Q: How can a nanobody grip a helical surface where leucines, an alanine and a cysteine lie among charged lysines and glutamates?

A: It must cover the nonpolar patch while leaving those charges water or polar partners. The target is a CdiI immunity protein domain-containing protein from Tatumella ptyseos. All structures and effects here are computed, and real binding may differ.

Q: The target sequence is: MLSTTHIDIMIEGSLNQDFDYITGTETIDDAIDIYTKGLATQDHQDLKKEVLAFLCSDDSTIKSEFKTRYFNYFSPEEGKGLLLRVLEGLEKAEQK

The starting nanobody, numbered sequentially rather than by an antibody scheme, is: EVQLVESGGGLVQAGGSLRLSCVASGITISRDILAWYRQPPGNERDWVATIHLGTEVYADSVKGRFTVSRDNAKNTLYLQMNSLEPEDTATYYCWDFEYDIWGQGTLVTVSS

Modelled complex:
């Protein structure tokens, strides 16, 4: 079973229609970087594991999950790209 | 010619162990998202485990029994399978996310 608890928190809480107000950024890319940089160590690891597991689903599953879970935030076609961009942000946050 | 080749499958008694190998050629896998999948006889292919850099994630059904790892010098992905059960019987495949390529598979049969 695919766990999305930390992905839900990220999208619904920070990467929604008010992301610029919530994160203090002008673009979704900058919002992702701010969000991933600000995670506590445990939340960072949990989110990273969820993203990796989700990316290993087939493309139709990713689209279906985004259609059901995140339709108010991102299109189904954007889902894989968003997950890859979040993974990139998490990895950047690991660099010192 | 980019390819992944699995090996190490075979017949094993329940409770036993096997280590599967996946050797990559034509690409360097050290930074790729790499995964193991398995296809039980007559069923769909199921995700087993993923490794990316230093992060490992496992399906619930194998957590605590299987370990994914990588040897970058040998350009090889491994799956260590311990405490094997008859339900682990499947053809095991490795997959490289970045190149979207699969190996040909290696059969694991676990007898009771």
């Amino acid at each position: 079973m695919l766990s999305t608890t930390h992905i839900d928190i990220m999208i619904e809480g920070s990467l929604n229609q008010d992301f610029d107000y919530i994160t203090g950024t002008e673009t979704i890319d900058d919002a992702i970087d701010i969000y991933t940089k600000g995670l506590a160590t445990q939340d960072h690891q949990d989110l990273k594991k969820e993203v990796l597991a989700f990316l290993c689903s087939d493309d139709s599953t990713i689209k279906s999950e985004f259609k059901t879970r995140y339709f108010n935030y991102f299109s189904p076609e954007e889902g894989k790209g968003l997950l890859l961009r979040v993974l990139e942000g998490l990895e950047k946050a690991e660099q010192k | 010619e980019v390819q992944l080749v699995e090996s190490g499958g075979g017949l094993v008694q329940a409770g036993g162990s096997l280590r599967l190998s996946c050797v990559a050629s034509g690409i360097t896998i050290s930074r790729d998202i790499l995964a193991w999948y398995r296809q039980p006889p007559g069923n769909e292919r199921d995700w087993v485990a993923t490794i990316h850099l230093g992060t490992e994630v496992y399906a619930d059904s194998v957590k605590g029994r299987f370990t994914v790892s990588r040897d970058n010098a040998k350009n090889t992905l491994y799956l260590q399978m311990n405490s094997l059960e008859p339900e682990d019987t499947a053809t095991y495949y490795c997959w490289d996310f970045e190149y979207d390529i699969w190996g040909q598979g290696t059969l694991v049969t676990v007898s009771s």

The first candidate combines I33V and V57A. Binder Ile33, in CDR1, rests on target Leu52, and binder Val57, in CDR2, on target Lys49 and Ala53. How does the interaction change?

A: It is predicted to be greatly diminished, with no reliable pose. Trimming both side chains may remove too much nonpolar contact, but neither edit can be blamed individually.

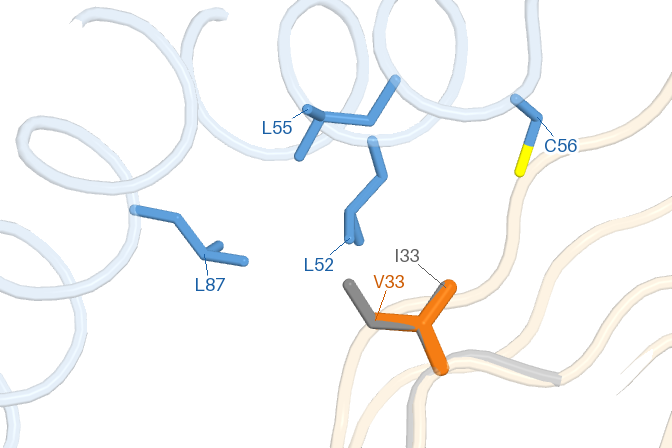
I33V overlaid on the parent's pose near target Leu52, Leu55, Cys56 and Leu87, with the old side chain gray, the new orange and target residues blue. Dashes in these pictures mark polar contacts in a single prediction; the text counts only contacts that most of the models share.

Q: Binder Glu56, in CDR2, grazes target Lys49. Does E56D strengthen binding?

A: No, predicted binding stays about the same, so the parent sequence stands. Asp56 keeps the charge and the glancing contact, probably too peripheral to matter much, while binder Thr55 gains contact with target Lys49.

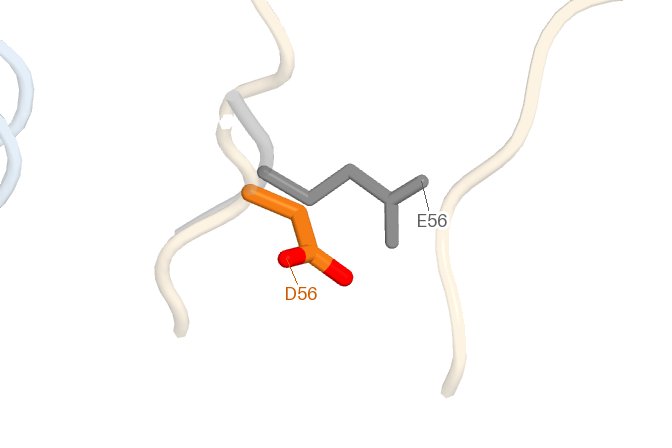
E56D, with no target residue close enough to draw.

Q: Binder Phe97, in CDR3, lies against target Leu55, Lys80 and Leu84. What consequence does F97W have?

A: Modelled binding becomes much weaker, and no dependable pose emerges. The larger ring may not fit among its present neighbours.

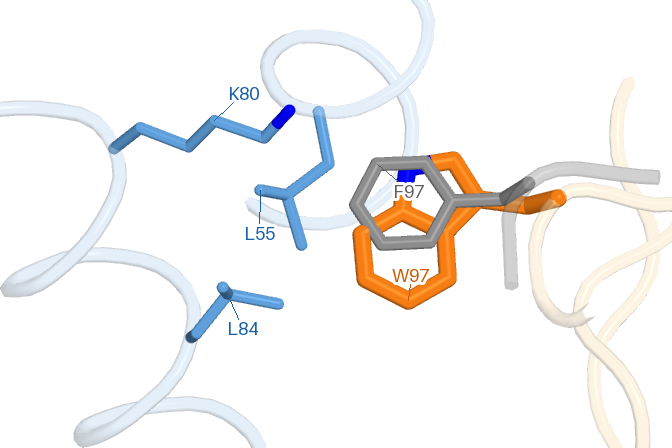
F97W with target Leu55, Lys80 and Leu84.

Q: How do I33D and F97Y alter the interaction, given binder Ile33's contact with target Leu52 and binder Phe97's with target Leu55, Lys80 and Leu84?

A: It is expected to be sharply diminished, with the pose uncertain. Burying a carboxylate against leucine is costly, though the added hydroxyl could also contribute.

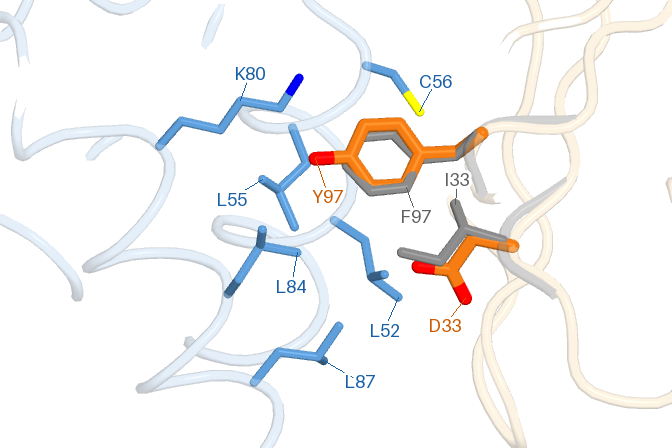
I33D and F97Y overlaid on the parent's pose, with target Leu52, Leu55, Cys56 and Leu84.

Q: Binder His52, in CDR2, touches target Leu52 and Leu87 and hydrogen-bonds to target Glu91. Does H52A strengthen binding when paired with F97Y, at the ring beside target Leu55 and Leu84?

A: No, computed binding gets far weaker, without a trustworthy pose. Alanine can supply neither histidine's bulk nor its side-chain hydrogen bond, but tyrosine's share is unknown.

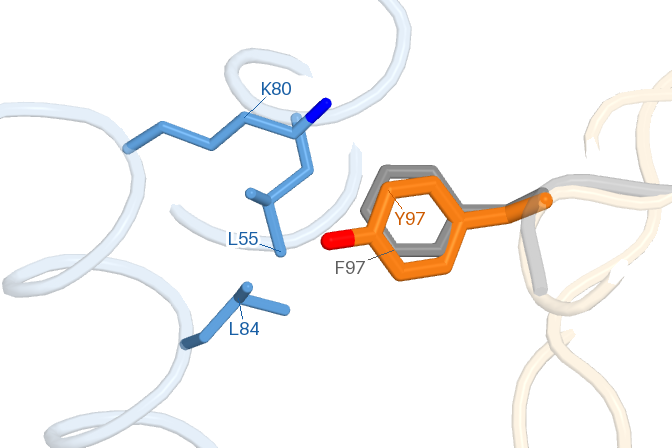
F97Y overlaid on the parent's pose, with target Leu55, Lys80 and Leu84.

Q: What follows from I33V alone, at the binder's contact with target Leu52?

A: Predicted binding becomes stronger, and this becomes the parent sequence. Val33 still touches target Leu52, now joined by binder Thr50. Binder Arg31 forms a salt bridge with target Glu91, while binder His52 trades its bond to that glutamate for a backbone hydrogen bond with target Lys48. One fewer carbon seems to let the loops settle differently. This also casts suspicion on V57A in the first candidate.

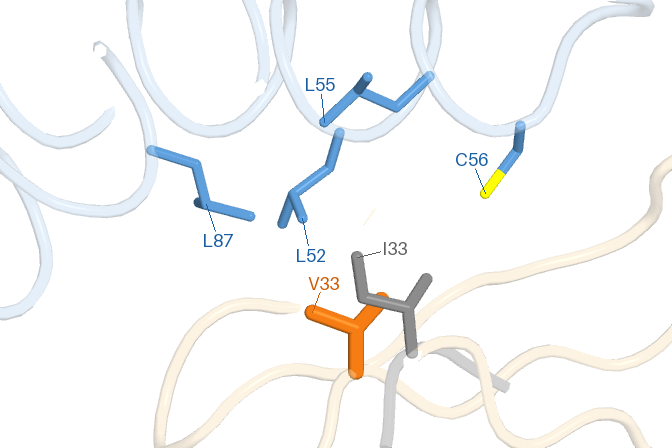
I33V with target Leu52, Leu55, Cys56 and Leu87.

Q: In CDR1, binder Asp32 has no lasting target contact, and Val33 touches target Leu52. How do D32H and V33I affect the interaction?

A: It is diminished in the prediction. His32 finds no steady partner, and Ile33 still touches target Leu52. The contacts just gained disappear, and binder His52 bonds to target Glu91 again, suggesting that isoleucine restores the earlier arrangement.

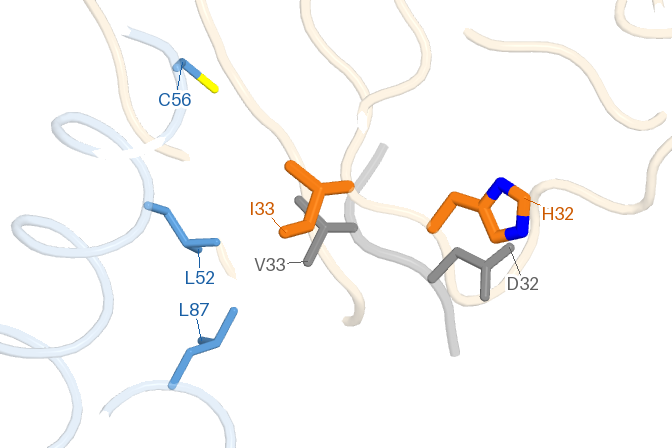
D32H and V33I with target Leu52, Cys56 and Leu87.

Q: Binder Ala35, in CDR1, brushes target Cys56, and binder Val57 now meets target Lys49 and Leu52. Do A35K and V57P strengthen binding?

A: No, modelled binding gets much weaker, with no convincing pose. Lysine could crowd the interface, or proline could distort the backbone.

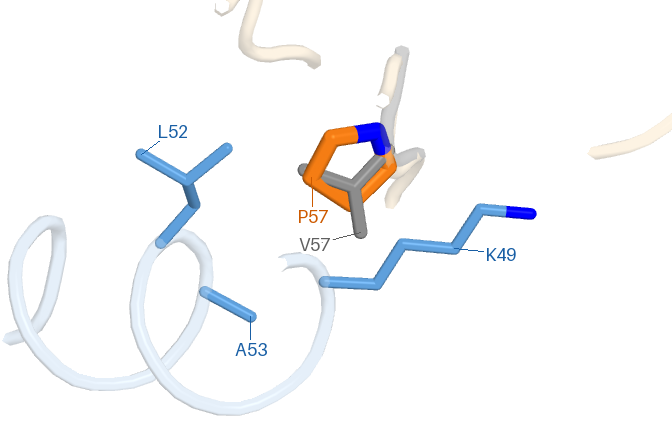
V57P overlaid on the parent's pose, with target Lys49, Leu52 and Ala53.

Q: With Val33 in place, binder Phe97 contacts target Leu55 and Leu84. What does F97W do here?

A: Expected binding becomes far weaker, and the pose is again unresolved. Shortening binder residue 33 apparently does not make room for the larger ring.

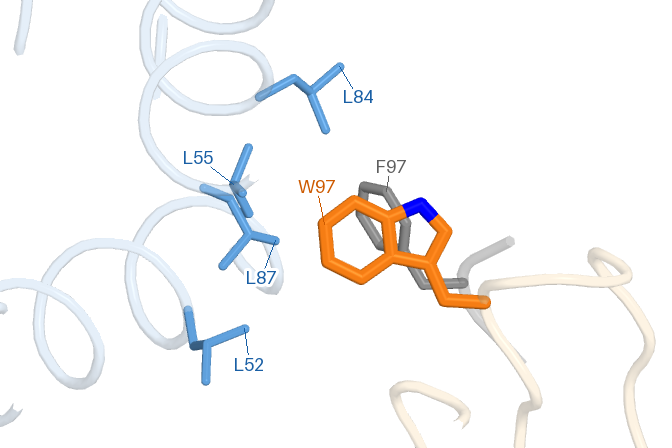
F97W with target Leu52, Leu55, Leu84 and Leu87.

Q: Binder Glu56 only skims target Lys49, as binder Trp95, in CDR3, does target Cys56. How do E56D and W95R change the interaction?

A: It is predicted to be enhanced, and both edits enter the parent sequence. Asp56 still skims target Lys49, and Arg95 has no steady target contact. Binder Val57 loses target Leu52, and binder Phe97 loses target Leu84, so the contacts do not explain the gain. E56D's earlier neutrality points toward W95R, but that was in a different parent.

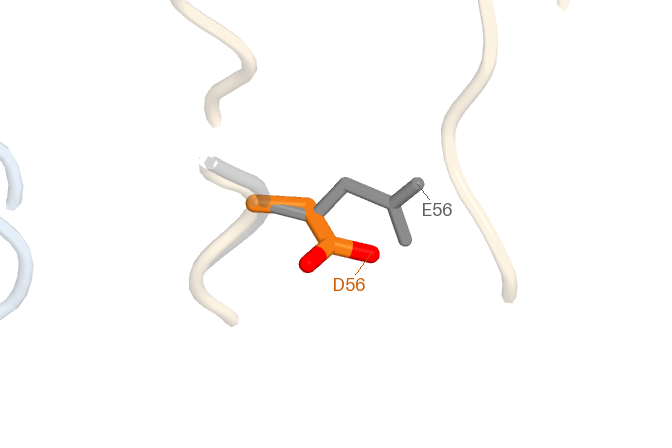
E56D, with no target residue near enough to show.

Q: Binder Val33 sits on target Leu52, and binder Asp56 grazes target Lys49. Do V33L and D56G strengthen binding?

A: No, computed binding gets far weaker, and no pose is dependable. Leucine may overfill the space valine occupies, or glycine may loosen CDR2.

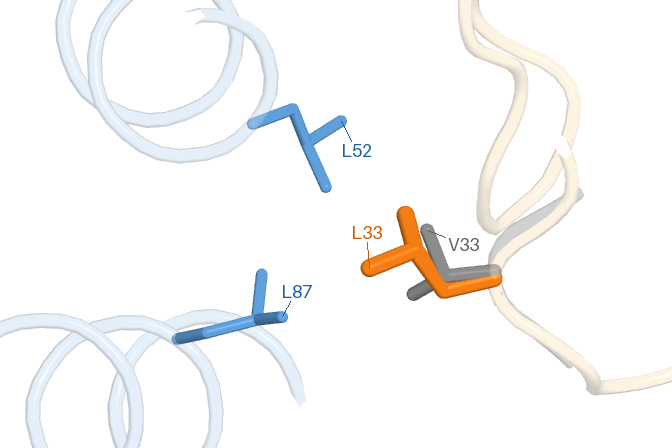
V33L overlaid on the parent's pose, with target Leu52 and Leu87.

Q: Binder His52 hydrogen-bonds to target Lys48 and touches target Leu52 and Glu91. Binder Thr55 hydrogen-bonds to target Gln45 and Lys48 and touches target Lys49 and Leu52. What consequence do H52Y and T55S have?

A: Predicted binding becomes much weaker. The nanobody adopts a different pose, with Tyr52 on target Ala53 and Cys56, and Ser55 also on that cysteine. The original pair's hydrogen bonds probably help position CDR2.

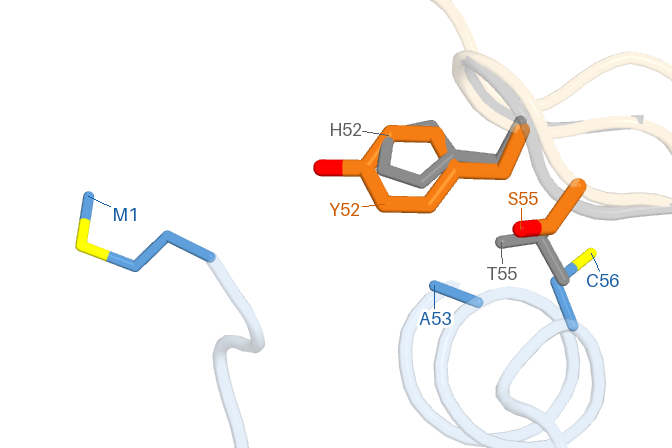
H52Y and T55S, with the old binder overlaid on the new pose, near target Met1, Ala53 and Cys56.

Q: How do V33I and D56E, at the binder's contacts with target Leu52 and, marginally, Lys49, alter the interaction?

A: It is expected to be diminished. Glu56 remains marginal, while Ile33 touches target Leu52 and Leu87. Binder His52 also reaches target Leu87 but loses its hydrogen bonds and packing with target Lys48. As before, isoleucine seems to displace the histidine, so extra nonpolar contact need not help.

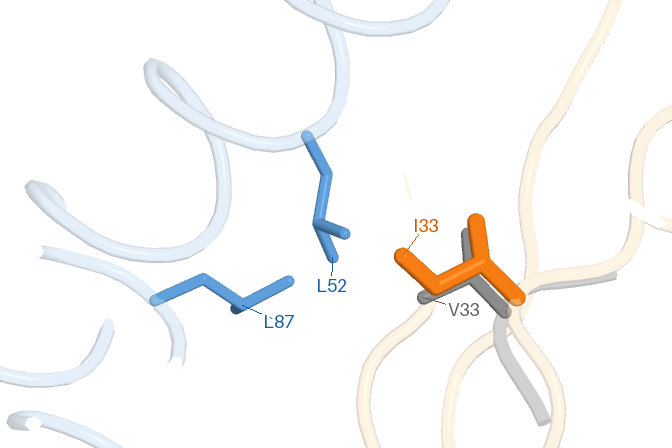
V33I with target Leu52 and Leu87.

Q: Binder His52 bonds to target Lys48 and touches target Leu52 and Glu91, while binder Phe97 now rests on target Cys56. Do H52F and F97N strengthen binding?

A: No, modelled binding gets far weaker, with no reliable pose. Phenylalanine lacks histidine's hydrogen-bonding nitrogens, and asparagine gives up an aromatic surface; either could matter.

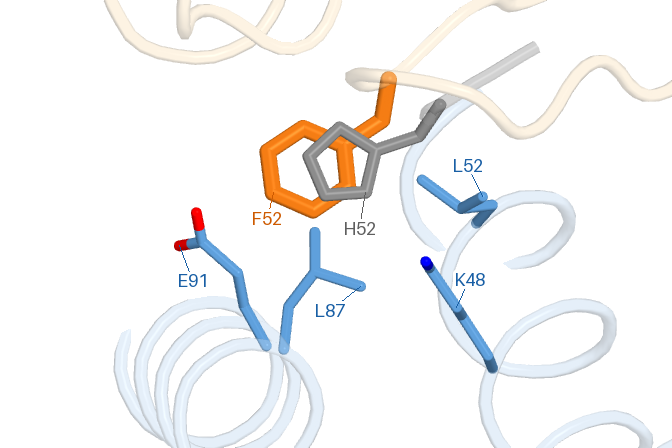
H52F with target Lys48, Leu52, Leu87 and Glu91.

Q: Binder Leu53, in CDR2, leans on target Glu91, and binder Phe97 on target Cys56. What is the effect of L53R with F97W?

A: Predicted binding becomes stronger, and both edits are carried forward. Arg53 only grazes target Glu94, although its charge may suit that acidic edge. Trp97 hydrogen-bonds to the backbone of target Leu55 and contacts target Leu55, Cys56 and Leu84. Both earlier F97W candidates retained binder Trp95, so its replacement may have freed space, but Arg53's contribution cannot be separated out.

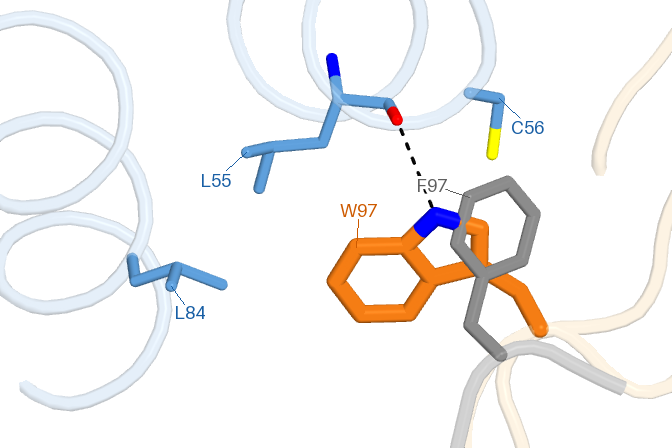
F97W with target Leu55, Cys56 and Leu84.

Q: Binder Ala35 lightly touches target Cys56. How does A35N alter the interaction?

A: It is diminished in the prediction, so alanine stays. Asn35 presses on target Cys56, while binder Tyr37 loses its packing there. The larger, polar side chain probably intrudes on that framework contact.

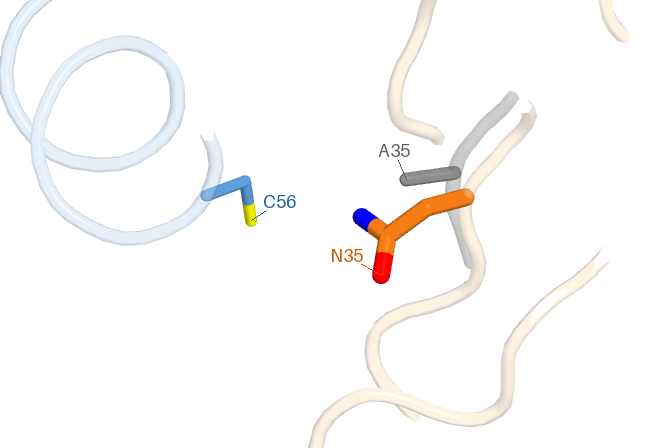
A35N with target Cys56.

Q: Which candidate is best overall?

A: The one carrying I33V, L53R, E56D, W95R and F97W, which is predicted to bind far better than the start, with a confidently modelled interface.

Its sequence is: EVQLVESGGGLVQAGGSLRLSCVASGITISRDVLAWYRQPPGNERDWVATIHRGTDVYADSVKGRFTVSRDNAKNTLYLQMNSLEPEDTATYYCRDWEYDIWGQGTLVTVSS

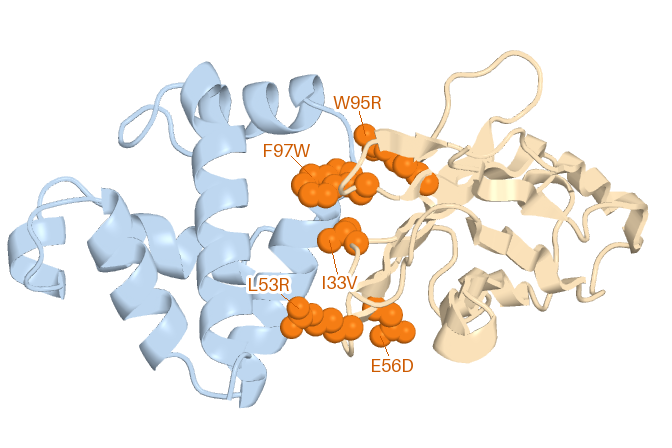
The final complex, with the target pale blue, the binder pale orange and side chains changed from the start as orange spheres.

Q: What does this target want from a binder?

A: The predictions favor compact nonpolar contact in the middle, with binder Val33, rather than isoleucine, and Thr50 against target Leu52. Binder Tyr37, Trp47 and Trp97 surround target Cys56, with Tyr37 and Trp97 also hydrogen-bonding to the target backbone. Tryptophan at 97 is favored only in the candidate that also has Arg53, Asp56 and Arg95.

At the rim, they favor hydrogen-bonding side chains: binder His52 with target Lys48 and Glu91, and binder Thr55 with target Gln45 and Lys48. Binder Val57 covers target Lys49, and binder Asp60 bonds to the backbone of target Met1. Binder Glu98 near target Glu91 remains a possible repulsion.

They disfavor enlarging binder Ala35 and pairing Trp97 with Trp95. Extra bulk or charge at binder position 33, and replacing binder His52 or Val57, also look best avoided, though much of that evidence comes from paired edits.